Nanobody substitutions against an Oscillospiraceae cupin domain-containing protein

The surface that the binder covers on this cupin domain-containing protein from Oscillospiraceae is a patch of strands and adjoining loops. The strands mix nonpolar side chains with arginines and amides, while the loops carry several glycines and charged residues. The binder is a 126-residue nanobody (VHH). All structures here are computed, so every effect on binding is a prediction rather than a measurement.

Target sequence: MTLMCIPVGGDIGVEIHPDTDQCIRVEAGRAIVRMGACKDKLEHCHQLAAGDTVFVPCGTWHNICNVGSSPLKLSSIYVPPHHPRGTIHRTKAEAERAEH

Starting nanobody: QVQLVESGGGLVQPGGSLRLSCAASGSNYIAFYSGWYRQAPGKQRELVAHITFLGETAYADSVKGRFTISRDNAKNTVYLQMNSLKPEDTAVYYCNERGLPPPRSSGSSGGVRDSWGQGTQVTVSS

Structure prediction before any mutation:
């Protein structure tokens, strides 16, 4: 689980997670989430308030912008779509073990 | 793609008033944050006031009760009404907007675009 705090007028930046799904919950504040299949075509746009959750499938380009007047606090959980086998990820082994 | 043009600055006596305008031109921009900043010579740029997508406002402590930020959506213009001006308000005032390009803009991503005006001088002096 990852916690983030996004300042007023800020965003997380456009990103993609090719090997994991992501569940994002708004803990405090107001957000706009953009999602799409192409980096330059984030066609889906949703407003989120505290308590709302969005699911971001693996391979989906996305961004989250703070549209409120207070810090935007997010929590996220990464969920692998398949069991990883034969792959050693030294920097992420602890997170994967927590899901096993 | 978005040009911001400030106007309304000038020389004014202490206790006077000015109204700054920040006109946005260009298409294909959804601003979710608009702010006024100021910078006096030899000092860091500081936030004066902002207004969000939902119309919520915030002010620096030094200007609360004297300055008011507002937006006219029909004119794509953000205003800063400055009353009871003091010599310490002397600075170059900049407007800032943060927004998203339309989803289908060529070469654009869903990243936030940060636009600044060139600044307008406000001088408060007797």
């Amino acid at each position: 689980m990852t916690l983030m705090c996004i300042p007023v007028g800020g965003d997380i930046g456009v990103e993609i997670h090719p090997d994991t799904d992501q569940c994002i919950r708004v803990e405090a504040g107001r957000a706009i989430v953009r999602m799409g299949a192409c980096k330059d075509k984030l066609e889906h746009c949703h407003q989120l308030a505290a308590g709302d959750t969005v699911f971001v499938p693996c391979g989906t380009w996305h961004n989250i912008c703070n549209v409120g007047s207070s810090p935007l606090k997010l929590s996220s959980i990464y969920v692998p779509p398949h069991h990883p086998r034969g792959t050693i990820h030294r920097t992420k082994a602890e997170a994967e073990r927590a899901e096993h | 793609q978005v040009q911001l043009v400030e106007s309304g600055g000038g020389l004014v006596q202490p206790g006077g008033s000015l109204r700054l305008s920040c006109a946005a031109s260009g298409s294909n921009y959804i601003a979710f944050y608009s702010g006024w900043y100021r910078q006096a010579p030899g000092k860091q740029r500081e936030l004066v006031a902002h207004i969000t997508f939902l119309g919520e406002t915030a002010y620096a402590d030094s200007v609360k009760g004297r300055f008011t930020i507002s937006r006219d959506n029909a004119k794509n213009t953000v205003y800063l009404q400055m009353n009871s001006l003091k010599p310490e308000d002397t600075a170059v005032y900049y407007c800032n907007e943060r927004g998203l390009p339309p989803p289908r803009s060529s070469g654009s991503s869903g990243g936030v675009r940060d636009s600044w005006g060139q600044g307008t001088q406000v001088t408060v002096s007797s």

Numbering runs sequentially along each chain, not by an antibody scheme. Target residues are labelled as such, and all others belong to the binder, whose three binding loops are CDR1, CDR2 and CDR3. Each design is made from the baseline, meaning the best design so far. The first baseline is the starting nanobody, which cannot be placed reliably on the target.

Design 1. The CDR3 substitution p.Ser108Arg leaves the nanobody a weaker predicted binder. A small hydroxyl side chain gives way to a long, positively charged one. Neither version settles into a dependable position on the target, so there are no contacts to explain the decline. The starting sequence remains the baseline.

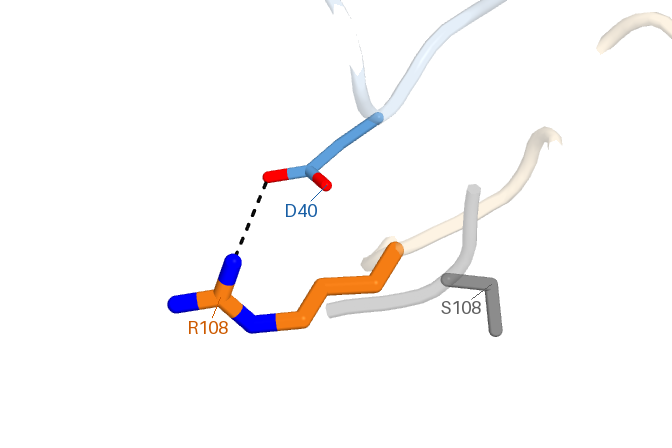
The site of p.Ser108Arg, with the old side chain in gray, the new one in orange and target Asp40 in blue. These views use one predicted model apiece and draw its polar contacts as dashes; the text goes by what most predictions agree on, which may be fewer bonds.

Design 2. The short version for p.Leu100Phe, in CDR3: likely better binding. The nanobody now takes up a defined position, with Phe100 resting against target Ile32, Arg34 and Cys65, all on strands. A broad aromatic ring plausibly covers the two nonpolar side chains and the arginine's hydrocarbon stem better than leucine can. Phe100 is carried forward.

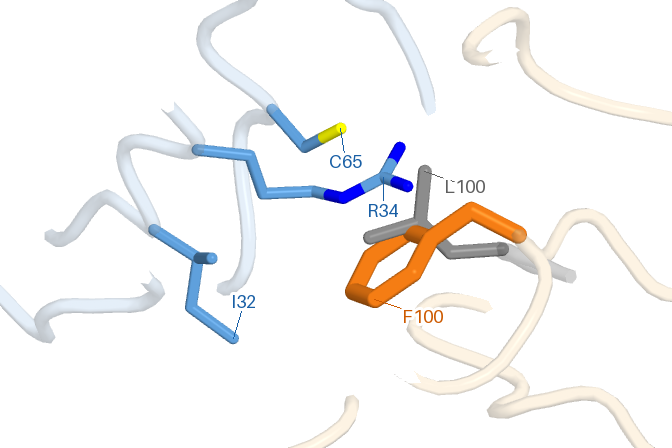
The site of p.Leu100Phe, with target Ile32, Arg34 and Cys65.

Design 3. Entry for p.Ser105Val/p.Ser106Arg/p.Gly110Ser, all in CDR3; relative to the baseline, predicted binding improves. Positions 105 and 106 trade a faint contact with target Lys41 for one with target Asp40. Ser110 keeps the backbone hydrogen bond to target Arg34, still bonds to the backbone of target Lys39, and adds packing against target Asp40 and Leu42. Serine may both fill space and restrain the loop, although its share of the gain is not isolated. All three substitutions join the baseline.

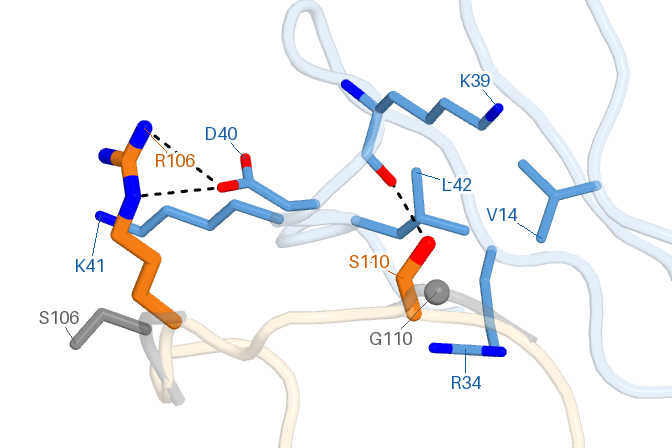
The sites of p.Gly110Ser and p.Ser106Arg, with target Val14, Arg34, Lys39, Asp40, Lys41 and Leu42.

Design 4. If p.Gly107Val is made in CDR3, binding to the target is expected to be better. Gly107 only grazes target Asp40, whereas Val107 forms a backbone-to-backbone hydrogen bond with it. Because the bond uses main-chain atoms, the branched valine may help by holding the loop in a suitable shape. Elsewhere, Glu56 gains packing against target Ser69, and Ser110 loses its packing against target Asp40. Val107 is kept.

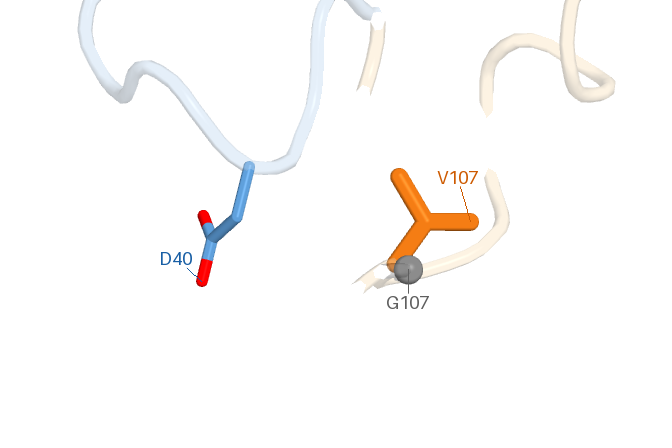
The site of p.Gly107Val, with target Asp40.

Design 5. The CDR3 pair p.Arg104Asp/p.Ser109Asp leaves the nanobody a stronger predicted binder. Position 104 only brushes target Lys41 before and after, and position 109 has no lasting contact in either form. Phe32 gains packing against target Asn66, while Leu54 loses it against target Val67. Replacing a positive charge with a negative one near a lysine could help, but the contacts do not clearly explain the gain. Both aspartates enter the baseline.

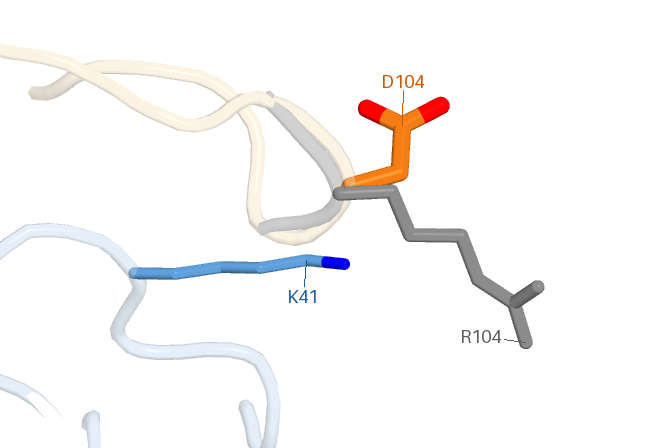
The site of p.Arg104Asp, with target Lys41.

Design 6. The short version for p.Gly111Arg/p.Val112Asn, in CDR3: much worse predicted binding. Gly111 skims target Val14 and Arg34, and Arg111 skims only the former. Asn112 retains valine's packing against target Asp11 and adds a hydrogen bond to it. Phe32 loses target Asn66, Leu54 regains target Val67, and Arg106 is no longer near the like charge of target Lys41. The loop may need glycine's small size or flexibility at 111, but the two effects cannot be separated. The baseline stands.

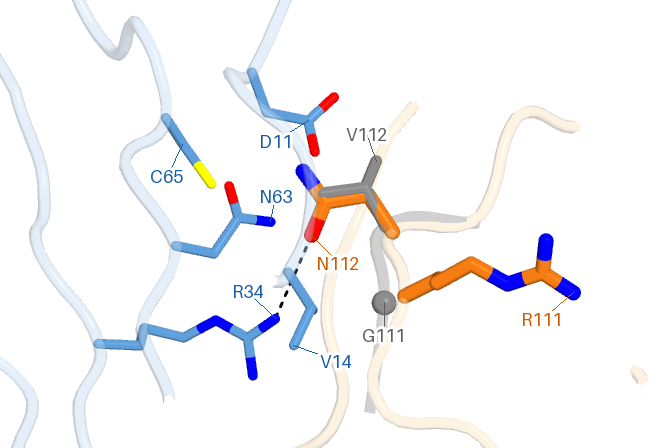
The sites of p.Val112Asn and p.Gly111Arg, with target Asp11, Val14, Arg34, Asn63 and Cys65.

Design 7. Entry for p.Tyr33Ile, in CDR1; relative to the baseline, modelled binding deteriorates sharply. Both side chains lie against target Val8 and Gly9, so a change of partners is not the explanation. A flat ring may fit over the exposed backbone at a glycine better than a branched aliphatic group does. Tyr33 stays.

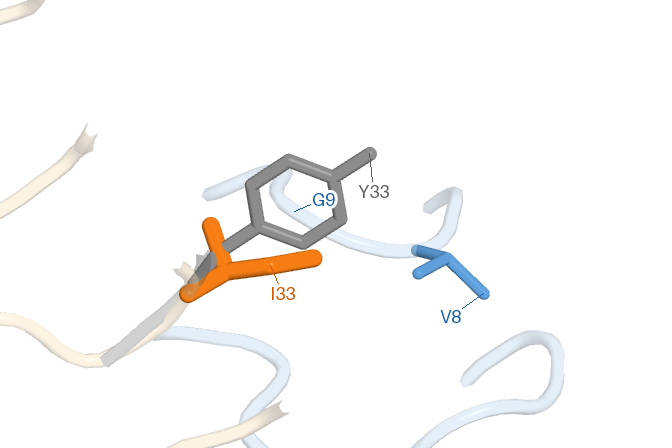
The site of p.Tyr33Ile, with target Val8 and Gly9.

Design 8. If p.Thr52Val/p.Leu54Asn/p.Phe100Asn is made, binding is expected to be comparable. In CDR2, Val52 still meets target Gly68 and Ser69 but lacks threonine's hydrogen bond to the backbone of target Val67, and Asn54 reduces leucine's packing against target Arg30 to a graze. In CDR3, Asn100 gives up target Ile32 and Cys65 but stays against target Arg34 and hydrogen-bonds to it. Glu56 loses its bond to the backbone of target Ser69, and Arg106 is no longer close to the charge of target Lys41. The new bond and reduced repulsion may offset the losses. None of the three is kept.

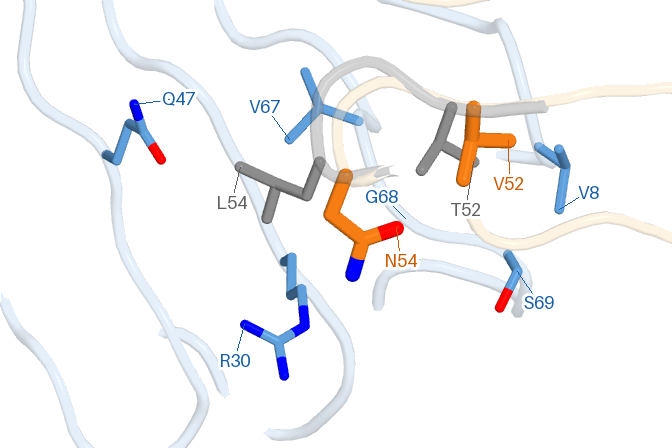
The sites of p.Thr52Val and p.Leu54Asn, with target Val8, Arg30, Gln47, Val67, Gly68 and Ser69.

Design 9. With one substitution in each CDR, p.Phe32Tyr/p.Phe53Val/p.Phe100Asp leaves the nanobody a far weaker predicted binder. In the baseline, Phe32 covers target Gly9, Cys65, Asn66 and Val67; Phe53 covers target Ile32 and Val67; and Phe100 covers target Ile32, Arg34 and Cys65. The variant cannot be positioned reliably. Adding a hydroxyl and a charge while shrinking a third side chain probably disrupts this largely nonpolar cluster, though no single substitution can be blamed. The baseline is unchanged.

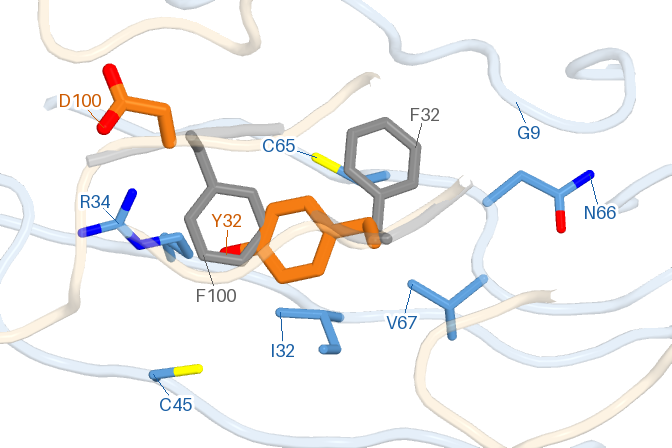
The sites of p.Phe32Tyr and p.Phe100Asp, with target Gly9, Ile32, Arg34, Cys45, Cys65, Asn66 and Val67.

Design 10. The short version for p.Phe53Ile/p.Leu54Ile, in CDR2: better predicted binding. Ile53 preserves the ring's contacts with target Ile32 and Val67, while Ile54 keeps target Arg30 and also reaches target Val67. Arg106 gains packing against target Lys41, and Thr52 loses it against target Ser69. Together, the two branched nonpolar side chains may fit more closely around the target's valine. Both are carried forward.

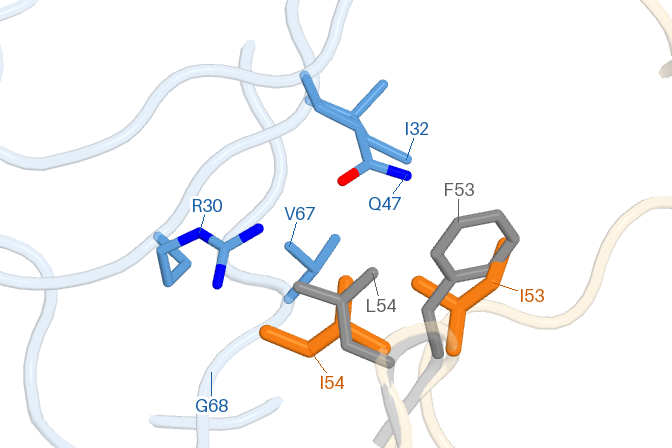
The sites of p.Leu54Ile and p.Phe53Ile, with target Arg30, Ile32, Gln47, Val67 and Gly68.

Design 11. Entry for p.Arg106Tyr/p.Val112His, in CDR3; relative to the baseline, computed binding deteriorates greatly. Tyr106 lies against target Asp40 and Lys41 as arginine does, but loses both the salt bridge to the aspartate and the like-charge pairing with the lysine. His112 keeps the packing against target Asp11 and adds a hydrogen bond, while Phe32 loses target Asn66. The missing salt bridge is a plausible cost, though histidine may contribute too. Neither substitution is kept.

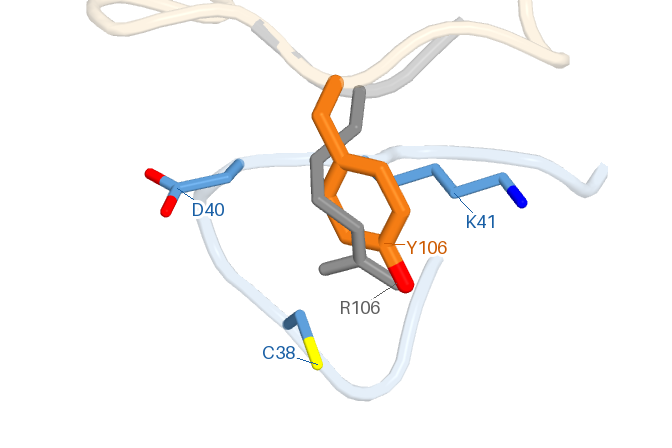
The site of p.Arg106Tyr, with target Cys38, Asp40 and Lys41.

Design 12. If p.Phe32Val/p.Ala58Thr is made, binding is expected to be much poorer. In CDR1, Phe32 spans target Gly9, Cys65, Asn66 and Val67, and Val32 reaches only the last of these. Position 58, in CDR2, grazes target Ser69 either way. Packing also disappears between His50 and target Ser69, and between Arg106 and target Lys41. Loss of the bridging ring seems the likelier cause, although it is not tested alone. The baseline holds.

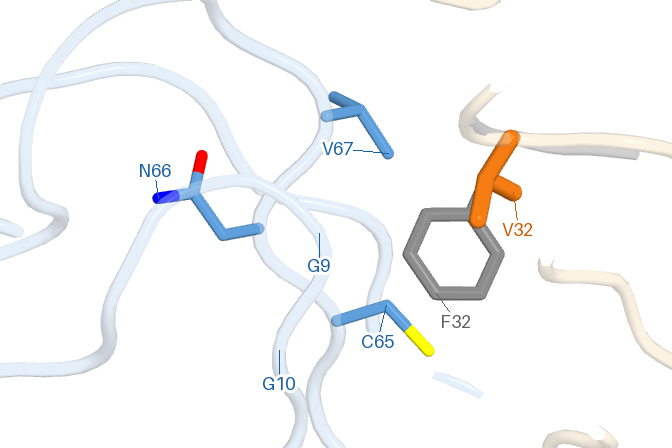
The site of p.Phe32Val, with target Gly9, Gly10, Cys65, Asn66 and Val67.

Design 13. The CDR3 substitution p.Pro101Arg leaves the nanobody a much weaker predicted binder. Either residue makes only marginal contact with target Arg34, but the neighbouring Phe100 loses target Ile32. Proline's rigid backbone may position that ring, and a positive charge near the target's arginine may also be unfavorable. Pro101 stays.

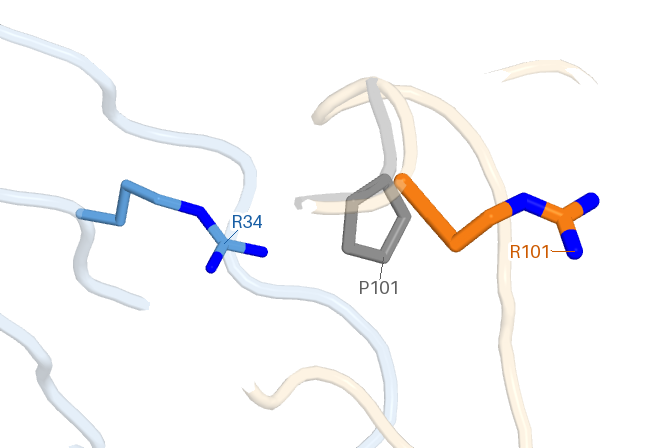
The site of p.Pro101Arg, with target Arg34.

Design 14. The short version for p.Arg98Lys/p.Phe100Tyr, in CDR3: essentially no predicted change. Lys98 stays against target Gly9 but lacks arginine's hydrogen bond to its backbone. Tyr100 keeps target Arg34 and Cys65 while losing target Ile32 and Cys45. Preserving a long cationic side chain and an aromatic ring may be enough, though the thinner contacts do not themselves explain the tie. The baseline keeps Arg98 and Phe100.

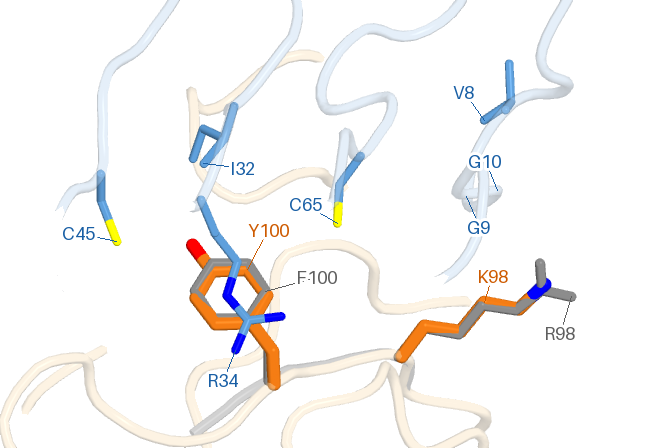
The sites of p.Phe100Tyr and p.Arg98Lys, with target Val8, Gly9, Gly10, Ile32, Arg34, Cys45 and Cys65.

Design 15. Entry for p.His50Arg/p.Pro103Arg; relative to the baseline, predicted binding deteriorates steeply. In CDR2, His50 rests against target Val8 and Ser69 and hydrogen-bonds to the serine. Arg50 keeps the valine contact but meets the serine only through a bond to its backbone. In CDR3, position 103 lies against target Glu43 in both forms. Glu56 gains a bond to target Ser69, and Arg106 loses packing against target Lys41. Crowding at 50 or lost rigidity at 103 could be responsible. The pair is dropped.

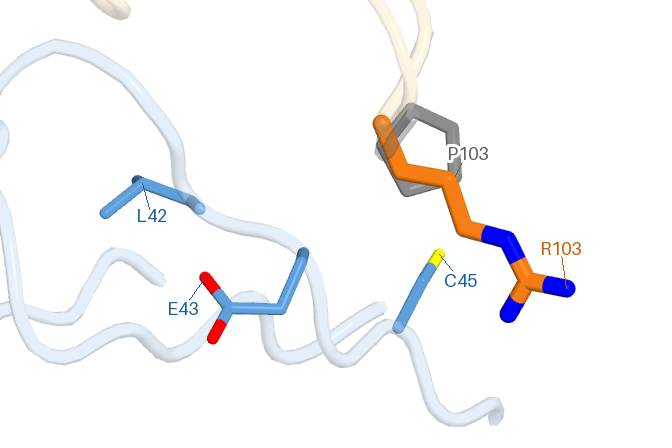
The site of p.Pro103Arg, with target Leu42, Glu43 and Cys45.

Design 16. If p.His50Leu is made in CDR2, binding is expected to be comparable. Leucine preserves the packing against target Val8 and Ser69 without histidine's hydrogen bond. Glu56 picks up a bond to that serine, perhaps compensating, while Ile53 loses target Ile32. A hydrogen bond from position 50 therefore appears dispensable. The baseline retains His50.

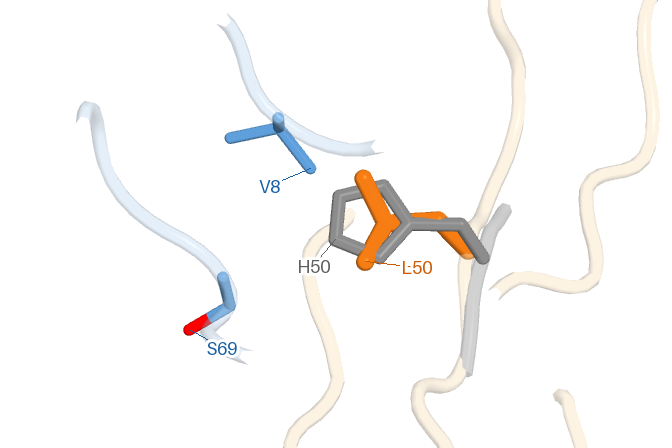
The site of p.His50Leu, with target Val8 and Ser69.

Design 17. The CDR2 substitution p.Glu56Arg leaves the nanobody a far weaker predicted binder. Glu56 hydrogen-bonds to target Ser69 through its own backbone and also bonds to the serine's backbone. With Arg56, no dependable placement emerges. The reversed charge may be repelled by target Arg30, or the longer side chain may disturb the local fit, but there are no new contacts to check either idea against. Glu56 stays.

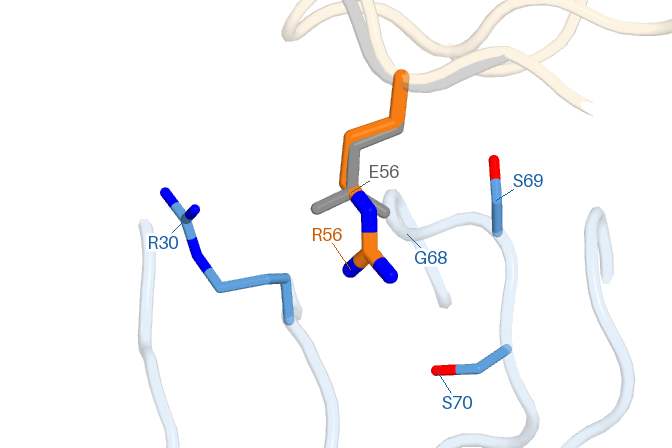
The p.Glu56Arg variant laid onto the earlier design's pose, with target Arg30, Gly68, Ser69 and Ser70.

Design 18. The short version for p.Glu56Arg/p.Val112Ile, in CDR2 and CDR3: much worse predicted binding. In the baseline, Glu56 bonds to target Ser69 and Val112 rests against target Asp11, whereas the variant's position on the target is uncertain. Arg56 alone is enough to produce such a decline, so this design says little about Ile112 except that it offers no rescue. Neither is kept.

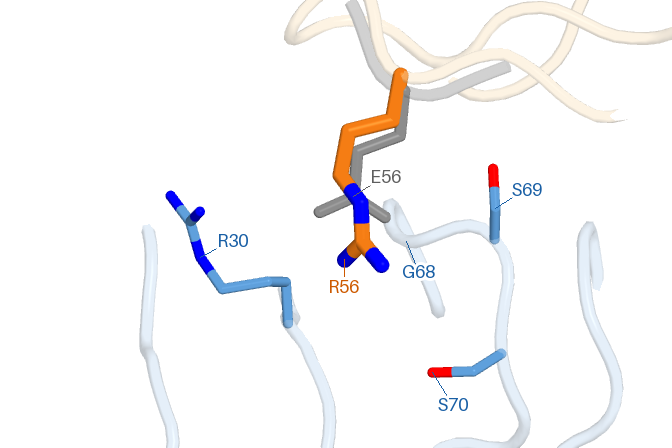
The site of p.Glu56Arg in this variant, laid onto the earlier design's pose, with target Arg30, Gly68, Ser69 and Ser70.

The best overall is design 10, which has a confidently modelled interface and is predicted to bind far better than the start. It carries p.Phe53Ile/p.Leu54Ile in CDR2 and p.Leu100Phe/p.Arg104Asp/p.Ser105Val/p.Ser106Arg/p.Gly107Val/p.Ser109Asp/p.Gly110Ser in CDR3.

Final nanobody: QVQLVESGGGLVQPGGSLRLSCAASGSNYIAFYSGWYRQAPGKQRELVAHITIIGETAYADSVKGRFTISRDNAKNTVYLQMNSLKPEDTAVYYCNERGFPPPDVRVSDSGVRDSWGQGTQVTVSS

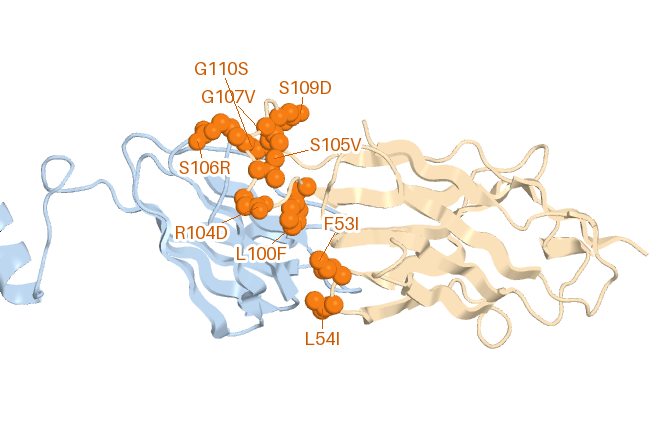
The whole final complex, with the target in pale blue, the binder in pale orange and the side chains that differ from the start as orange spheres.

Against this target, the predictions favor a nonpolar centre. Phe32, Ile53, Ile54 and Phe100 together cover target Ile32, Cys65 and Val67, with an aromatic Tyr33 over target Val8 and Gly9. Position 100 has some latitude, since tyrosine and asparagine each appear in combinations that tie with their baseline. Position 50 accepts histidine or leucine.

Around that centre, the favored design hydrogen-bonds to loop backbones: Thr52 to target Val67, Glu56 to target Ser69, Arg98 to target Gly9, Val107 to target Asp40 and Ser110 to target Lys39. Arg106 adds a salt bridge to target Asp40, while Pro103 and Val112 rest against target Glu43 and Asp11, respectively.

The predictions disfavor arginine at 56 or 101 and isoleucine at 33, as well as arginine at 108 in the starting sequence. Combined substitutions also argue, less directly, against shrinking Phe32, putting aspartate at 100, or replacing Pro103, Arg106 or Gly111. An extra hydrogen bond from position 112 does not save either design that gains one, so the predictions favor preserving the central packing and the residues likely to shape CDR3 before adding polar contacts.